User: The target is the UPF0033 domain-containing protein from Thermocladium.
Target sequence: MSQVYEIDVKGVECPQPINAVAKELSKMPIGTQFRIITDNYVCYMMLQRLLKMLGERIDSTTEHEDAEEYEIMATRLM
Starting nanobody, numbered sequentially along the chain like the target: EVQLVESGGGLVQAGGSLGLSCSASGLTVSSYLSGWYRQAPGKQREFVARIYIGGNTEYADTVKGRFTISRDNAKNTVYLQMNSLKPEDTAVYYCSSATLFGDEYWGQGTLVTVSS

Here is the predicted structure of the unmutated complex.
Amino acid sequence: MSQVYEIDVKGVECPQPINAVAKELSKMPIGTQFRIITDNYVCYMMLQRLLKMLGERIDSTTEHEDAEEYEIMATRLM
Amino acid sequence: EVQLVESGGGLVQAGGSLGLSCSASGLTVSSYLSGWYRQAPGKQREFVARIYIGGNTEYADTVKGRFTISRDNAKNTVYLQMNSLKPEDTAVYYCSSATLFGDEYWGQGTLVTVSS
Repeated sequence: MSQVYEIDVKGVECPQPINAVAKELSKMPIGTQFRIITDNYVCYMMLQRLLKMLGERIDSTTEHEDAEEYEIMATRLM
Repeated sequence: EVQLVESGGGLVQAGGSLGLSCSASGLTVSSYLSGWYRQAPGKQREFVARIYIGGNTEYADTVKGRFTISRDNAKNTVYLQMNSLKPEDTAVYYCSSATLFGDEYWGQGTLVTVSS
């Protein structure tokens, strides 16, 4: 059974989501799929860079038209 | 001001070893994606090795088993140990660092010449 680990950081001022996501990643086994949701475009961009700098795989990114809401789907590789 | 300064380049015989250093100022190397690239005459710059902020490493296929990237956070320095050198390794070697803000920094390069 696959579980997508959810990290919801809407309403959190940048750069606080960077630290929060890093903390949540430390809890995940390698191979875990996770979803990050933020309402801050700057954090959305910085989080993508964080994942690349950690060596994690970004599977998809989505900008939701009906809200200021950004989604990153990724897989824990390291 | 961020500066990356490579050192350790030189002339070495094939089969020999050489250690390169990249000293950083104005940034903390443990907080950035750091790497080594090289450019041989007439060729495009190519990836050699990188060290992720979590400490895991990645290598180009052409250098796996011969080169080792490492980081000394106390000295704010990234290293490239090159063993079993071949003439094909002759190039200018550049260190780089990339930030969360999308900035990318490069050193001036250090020449490595491997004679046959």
Structures and shifts in binding alike are computed here, by a model that scores predicted interfaces; none of it is measured. Which direction does predicted affinity for the target move with Y52F/I53L/G54R/A98E?

Expert: Upward, by the prediction, so this mutant becomes the best design so far. The starting nanobody has no reliable predicted placement, so its old contacts can't be read. In the mutant, three changes sit in CDR2. F52 packs against target M53, L54, G55 and M78. L53 packs on target M53 and L54 and pairs backbone to backbone with M53. R54 forms a salt bridge with target E56 and hydrogen-bonds to the backbone of M78, though it also sits near R76, a like charge. In CDR3, E98 forms a salt bridge with target K52. Matching charges probably help, but four mutations arrive together and none can be credited alone.

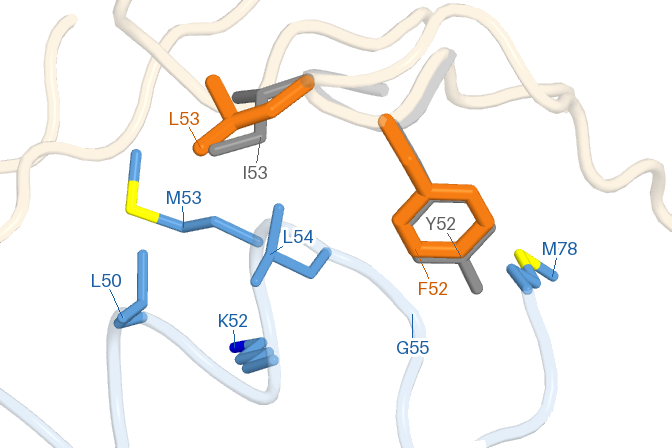
Y52F and I53L beside target L50, K52, M53, L54, G55 and M78, with the old side chains in gray, the new ones in orange and the target's residues in blue. Only one of the repeated predictions is pictured each time, with dashes for its possible hydrogen bonds; a bond that most other predictions lack is treated as absent in the text.

User: Please excuse the basic question, but what does L53A/R54H/L100M/G102K do to predicted affinity?

Expert: It reduces it, by a large margin in the model, so the best design so far stays as it was. There, L53 and R54 make the CDR2 contacts just described. In CDR3, L100 packs among target I18, M46, R49, L50 and M53 and has a backbone hydrogen bond to R49, while G102 only brushes R49. With the mutations, the model finds no dependable placement, so there are no new contacts to compare. One plausible factor is lost bulk, since A is much smaller than L, but the four changes can't be separated.

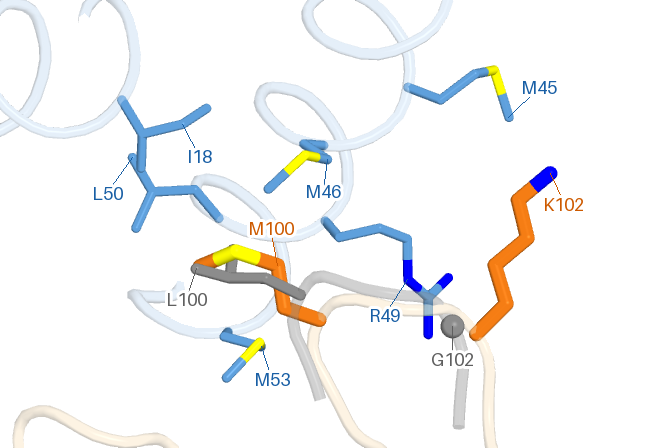
L100M and G102K near target I18, M45, M46, R49, L50 and M53.

User: Is the Y32Q variant worse at binding, by prediction, than the best design so far?

Expert: No, it's predicted to be better, and Q32 is carried forward. Position 32 is in CDR1, at the edge of the interface. Y32 touches target M53 only lightly, and so does Q32. The swap trades an aromatic ring for a smaller polar side chain, but the contacts don't show why that should help.

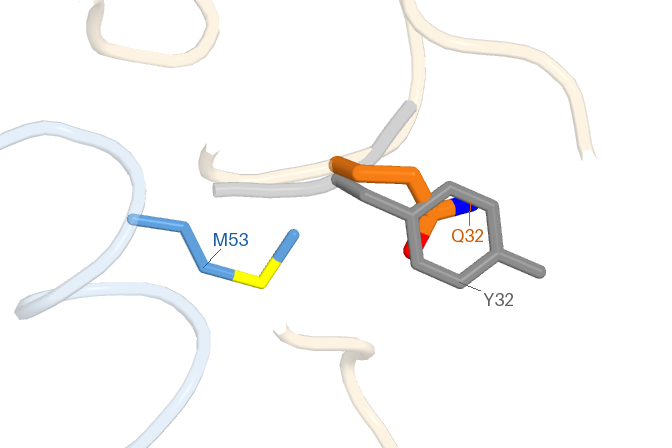
Y32Q beside target M53.

User: Will T28P/T99N let the binder engage the target more strongly?

Expert: Yes, more strongly, according to the model, and both mutations join the best design so far. Residue 28, in CDR1, has no lasting contact with the target as either T or P. Residue 99, in CDR3, lightly touches target R49 and M53 both before and after. The contacts leave the gain unexplained, and it can't be assigned to either mutation.

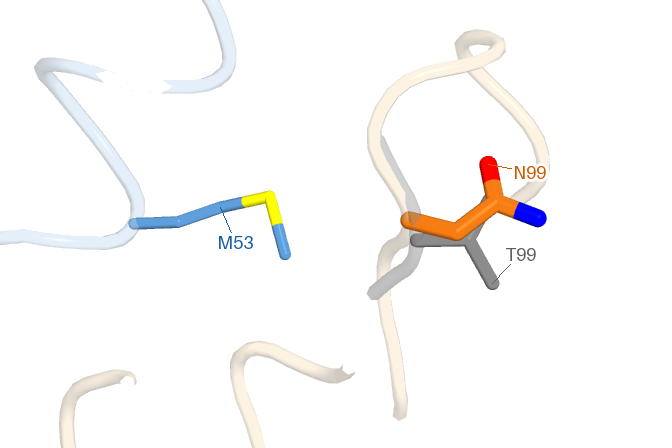
T99N beside target M53.

User: Hey, G102W: good idea or bad idea for binding?

Expert: Bad idea; predicted binding drops, and G102 stays. This CDR3 glycine has only slight contact with target R49. W102 packs on target M45, M46 and R49, and its neighbors shift too: E98 gains a salt bridge with R49 and N99 a backbone hydrogen bond to it. But L100 loses its own backbone hydrogen bond to R49. The large ring may be disturbing how the loop sits, which would make the added contacts a poor trade.

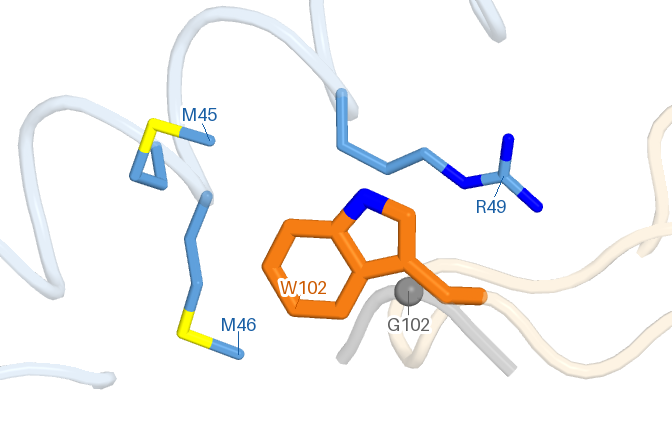
G102W beside target M45, M46 and R49.

User: Which direction does predicted affinity move with L33F/N56D/N99G/L100I?

Expert: Sharply downward in the model, so none of the four is kept. Yet the contacts look much alike. In CDR1, F33 packs on target K52 and M53 just as L33 does. In CDR2, D56 stays against target M78, as N56 does. G99 keeps the light touch on R49 and M53. I100 retains the backbone hydrogen bond to R49 and the packing on R49, L50 and M53, but swaps I18 for M46. That seems too little to explain so large a fall, and the mutations can't be told apart.

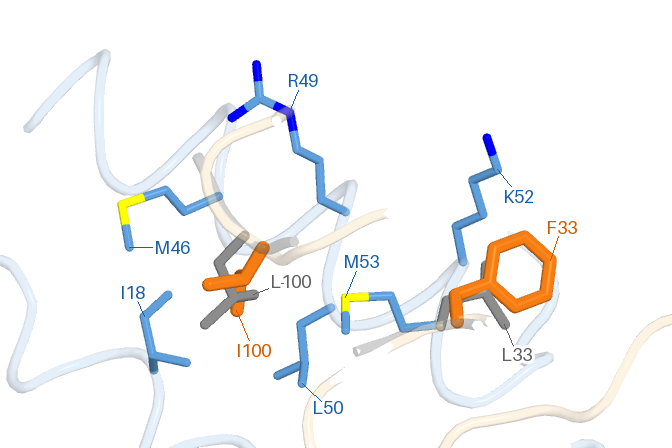
L33F and L100I near target I18, M46, R49, L50, K52 and M53.

User: Please excuse another basic one: what does E98R/L100F do to predicted affinity?

Expert: It reduces it heavily, on the model's ranking, and the best design so far is unchanged. E98 forms a salt bridge with target K52; R98 loses that and only grazes M53. F100 keeps its backbone hydrogen bond to target R49 and its packing on I18, R49 and M53, but no longer packs on L50. L33 also loses its packing on K52. Reversing the charge near a target lysine probably hurts, though this pair alone can't show how much belongs to each mutation.

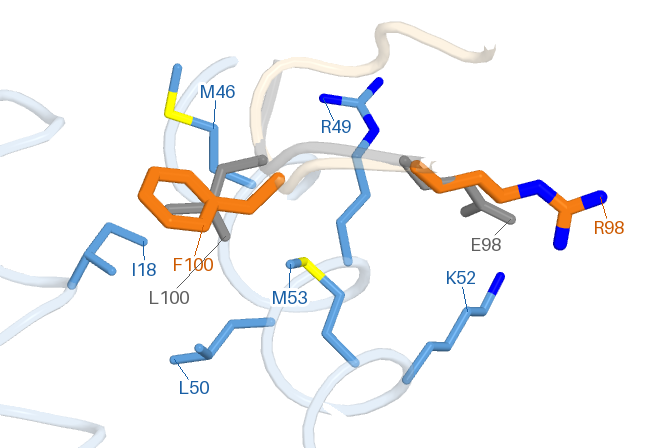
E98R and L100F near target I18, M46, R49, L50, K52 and M53.

User: Then take L100F by itself. Is it predicted to be worse at binding than the best design so far?

Expert: Yes, far worse, so L100 stays. On its own, then, this mutation is enough for a large predicted loss, though that doesn't clear E98R. F100 keeps all of L100's contacts, including the backbone hydrogen bond to target R49, and adds packing on M46. Meanwhile, the neighboring F101 loses its packing on M46. Perhaps the bulkier ring crowds the loop and pushes its neighbor aside.

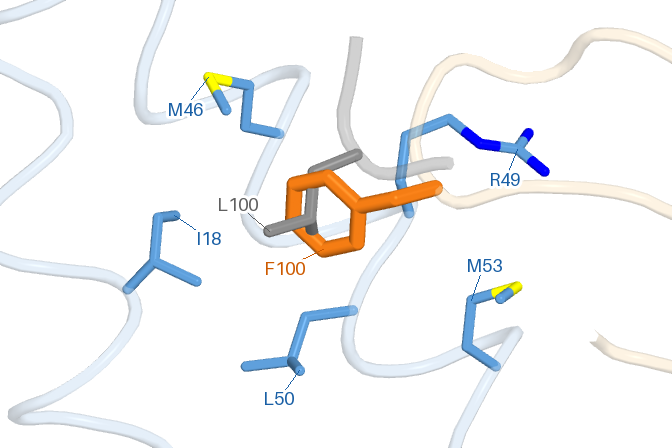
L100F among target I18, M46, R49, L50 and M53.

User: Will L100N let the binder engage the target more strongly?

Expert: No, much less strongly, by the prediction, and L100 remains. N100's side chain hydrogen-bonds to the backbone of target L50, but its packing shrinks to M53. Gone are L100's packing on I18, R49 and L50 and its backbone hydrogen bond to R49. A likely reason is that a polar side chain is a poor replacement for a greasy one in this largely hydrophobic spot.

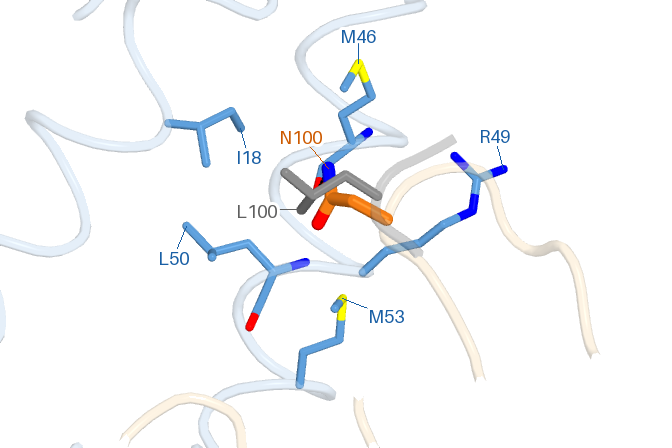
L100N among target I18, M46, R49, L50 and M53.

User: Hey, F52I/L53P/F101W/G102A: good idea or bad idea?

Expert: Bad idea; predicted binding falls a long way, and the mutant is dropped. The best design so far has F52 on target M53, L54, G55 and M78, L53 packed on M53 and L54, F101 on M46, and G102 lightly touching R49. The mutant has no trustworthy placement to set against that. P restricts the backbone, so it may spoil the backbone pairing between binder residue 53 and target M53, but the other three mutations could contribute as well.

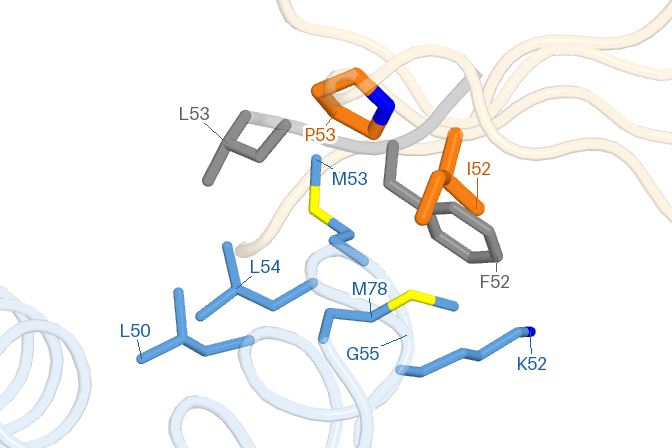
F52I and L53P near target L50, K52, M53, L54, G55 and M78.

User: Which direction does predicted affinity move with L53Q/L100Y?

Expert: Downward, and by a lot in the model; both leucines stay. Q53 preserves the backbone pairing with target M53 and the packing on M53 and L54. Y100 keeps L100's contacts and adds M46, so no lost contact explains the fall. Y is close in size to F, and L100F alone is also predicted to be far worse, so bulk at position 100 is a fair suspect. L53Q could still share the blame.

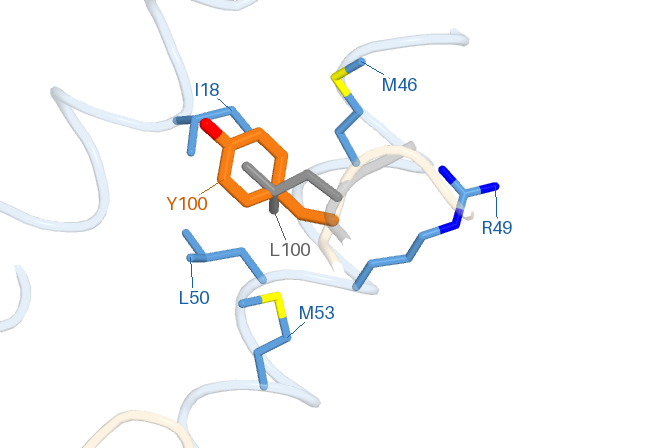
L100Y among target I18, M46, R49, L50 and M53.

User: What does F52Y/R54L/E98M/N99S do to predicted affinity, if that isn't too basic?

Expert: It reduces it, the model says, so the best design so far holds. There, R54 has a salt bridge with target E56, hydrogen bonds to the backbone of A22 and M78, and packing on S26 and L54. L54 in the binder keeps only the packing on target L54. M98 gives up E98's salt bridge with K52 for a light touch on K52 and M53, and L33 loses its packing on K52. Y52 and S99 keep the old contacts. Losing two salt bridges is the likeliest reason, though the shares are unknown.

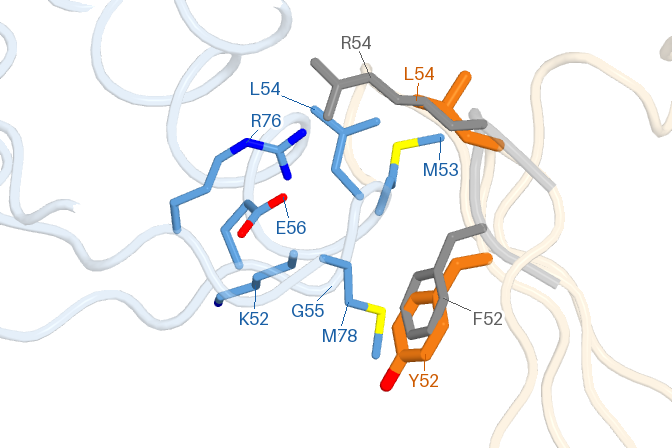
F52Y and R54L near target K52, M53, L54, G55, E56, R76 and M78.

User: Is the L100V variant worse at binding than the best design so far?

Expert: No, they're comparable by prediction, and without a gain L100 is kept. V100 no longer packs on target I18 and R49, but it still packs on L50 and M53 and keeps the backbone hydrogen bond to R49. V is smaller than L yet just as greasy in character, which may be why it is tolerated.

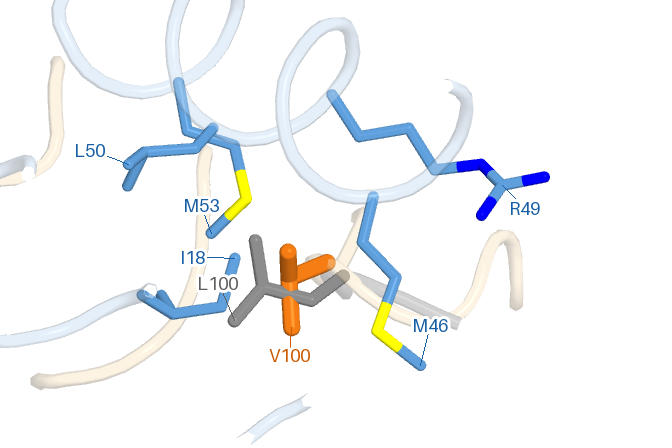
L100V among target I18, M46, R49, L50 and M53.

User: Will G102N let the binder engage the target more strongly?

Expert: No, less strongly, in the model's estimate, so G102 stays. N102 packs on target R49, where G102 barely makes contact, but L100 loses its backbone hydrogen bond to that same R49. G102W shows the same loss. Possibly any side chain here disturbs the loop.

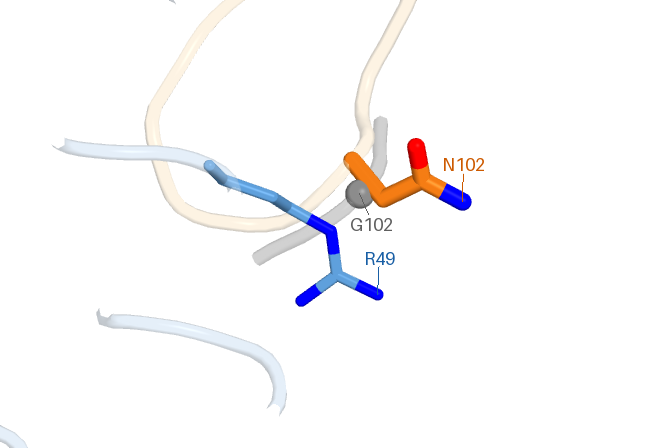
G102N beside target R49.

User: Hey, S34M/N99D/F101P/D103N: good idea or bad idea?

Expert: Bad idea; predicted binding drops, and none of it is carried forward. Residues 34, in CDR1, and 103, in CDR3, have no lasting target contact before or after. D99 touches R49 and M53 as lightly as N99 does. The visible change is at 101: F101 packs on target M46, while P101 instead has a backbone hydrogen bond to R49. The lost aromatic packing may matter, but the mutations come as a group.

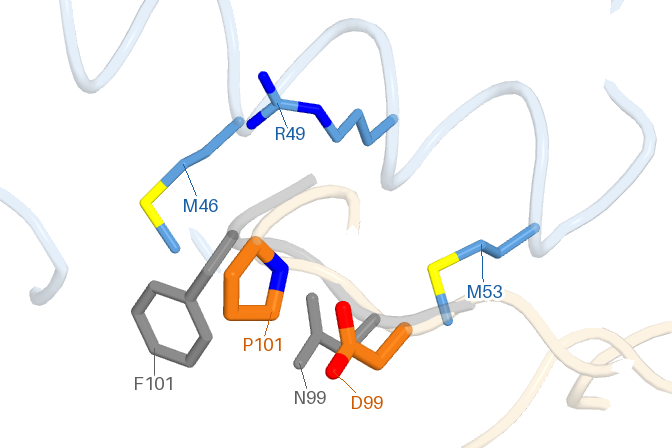
N99D and F101P near target M46, R49 and M53.

User: Which direction does predicted affinity move with L33F/R54N/L100T/G102S?

Expert: Steeply downward, by the prediction, and the best design so far stands. It has L33 on target K52 and M53, R54 bridged to E56, L100 in its greasy spot and G102 beside R49. The mutant has no dependable placement, so its contacts can't be judged. N is uncharged and can't replace R54's salt bridge, which probably contributes, but again four mutations are mixed.

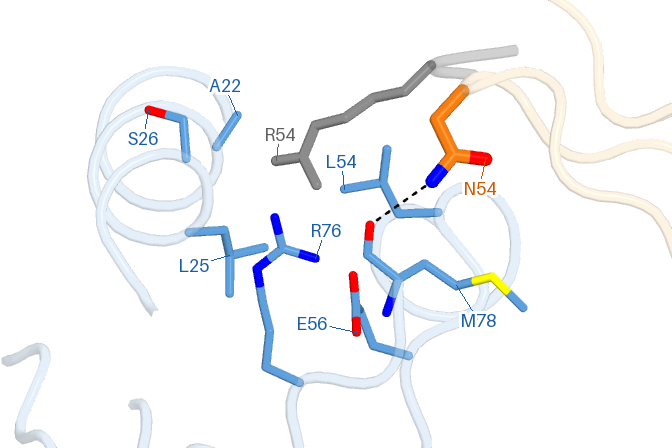
R54N near target A22, L25, S26, L54, E56, R76 and M78.

User: And what does S31M/R54L/F101Y/G102D do to predicted affinity?

Expert: It reduces it, so the model gives no reason to adopt it. M31, in CDR1, touches target M53 as lightly as S31 does, and Y101 packs on M46 as F101 does. D102 packs on R49, where G102 has only slight contact. The clear loss is at 54, where L keeps the packing on target L54 but not the salt bridge with E56 or the hydrogen bonds to the backbone of A22 and M78. That lost charge is a plausible cause, not an isolated one.

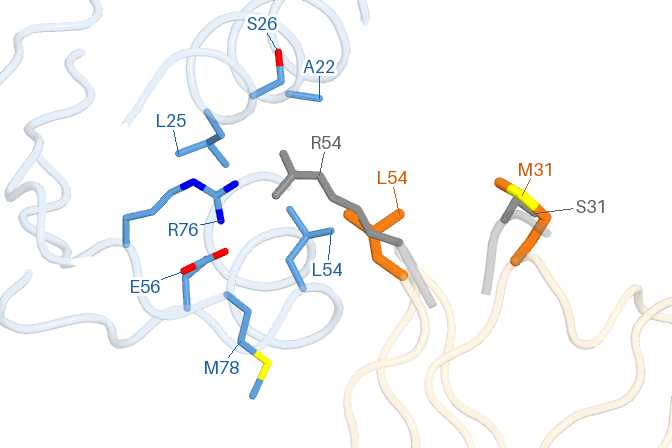
S31M and R54L near target A22, L25, S26, L54, E56, R76 and M78.

User: So which design ends up the overall best?

Expert: The one carrying Y52F/I53L/G54R/A98E, then Y32Q, then T28P/T99N. It is predicted to bind far better than the starting nanobody, with moderate confidence in the modelled interface.
Final sequence: EVQLVESGGGLVQAGGSLGLSCSASGLPVSSQLSGWYRQAPGKQREFVARIFLRGNTEYADTVKGRFTISRDNAKNTVYLQMNSLKPEDTAVYYCSSENLFGDEYWGQGTLVTVSS

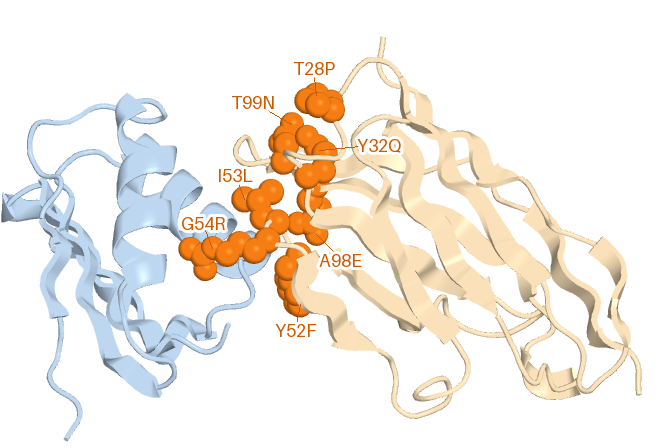
The whole final complex, with the target in pale blue, the binder in pale orange and the side chains that differ from the start as orange spheres.

User: What does this target want from a binder?

Expert: The predictions favor greasy side chains against its methionine- and leucine-rich surface, with charges placed to match its own. Binder position 100 is the best tested: a mid-sized aliphatic such as L or V suits it, while F and N each cause a large predicted loss alone. I also sits in a losing group, so being greasy may not be enough. At 102, keep G, since W and N both lower predicted affinity alone.

In CDR2, F52 and L53 cover target M53 and L54, and R54 answers E56 despite the nearby R76. In CDR3, E98 answers K52, and F101 covers M46. Replacements at these positions were tried only in groups, so their individual worth is less certain; Y52, for one, keeps every contact of F52. L33 and N56 add packing on the target, but they too were changed only in groups. The gains that came with Q32, P28 and N99 have no visible explanation in the contacts.

What to avoid, then, is an aromatic or polar side chain at 100, any bulk at 102 and, more tentatively, losing the charges at 54 and 98. Extra contacts alone are a poor guide: W102 and F100 both gain some, and both are predicted to bind worse.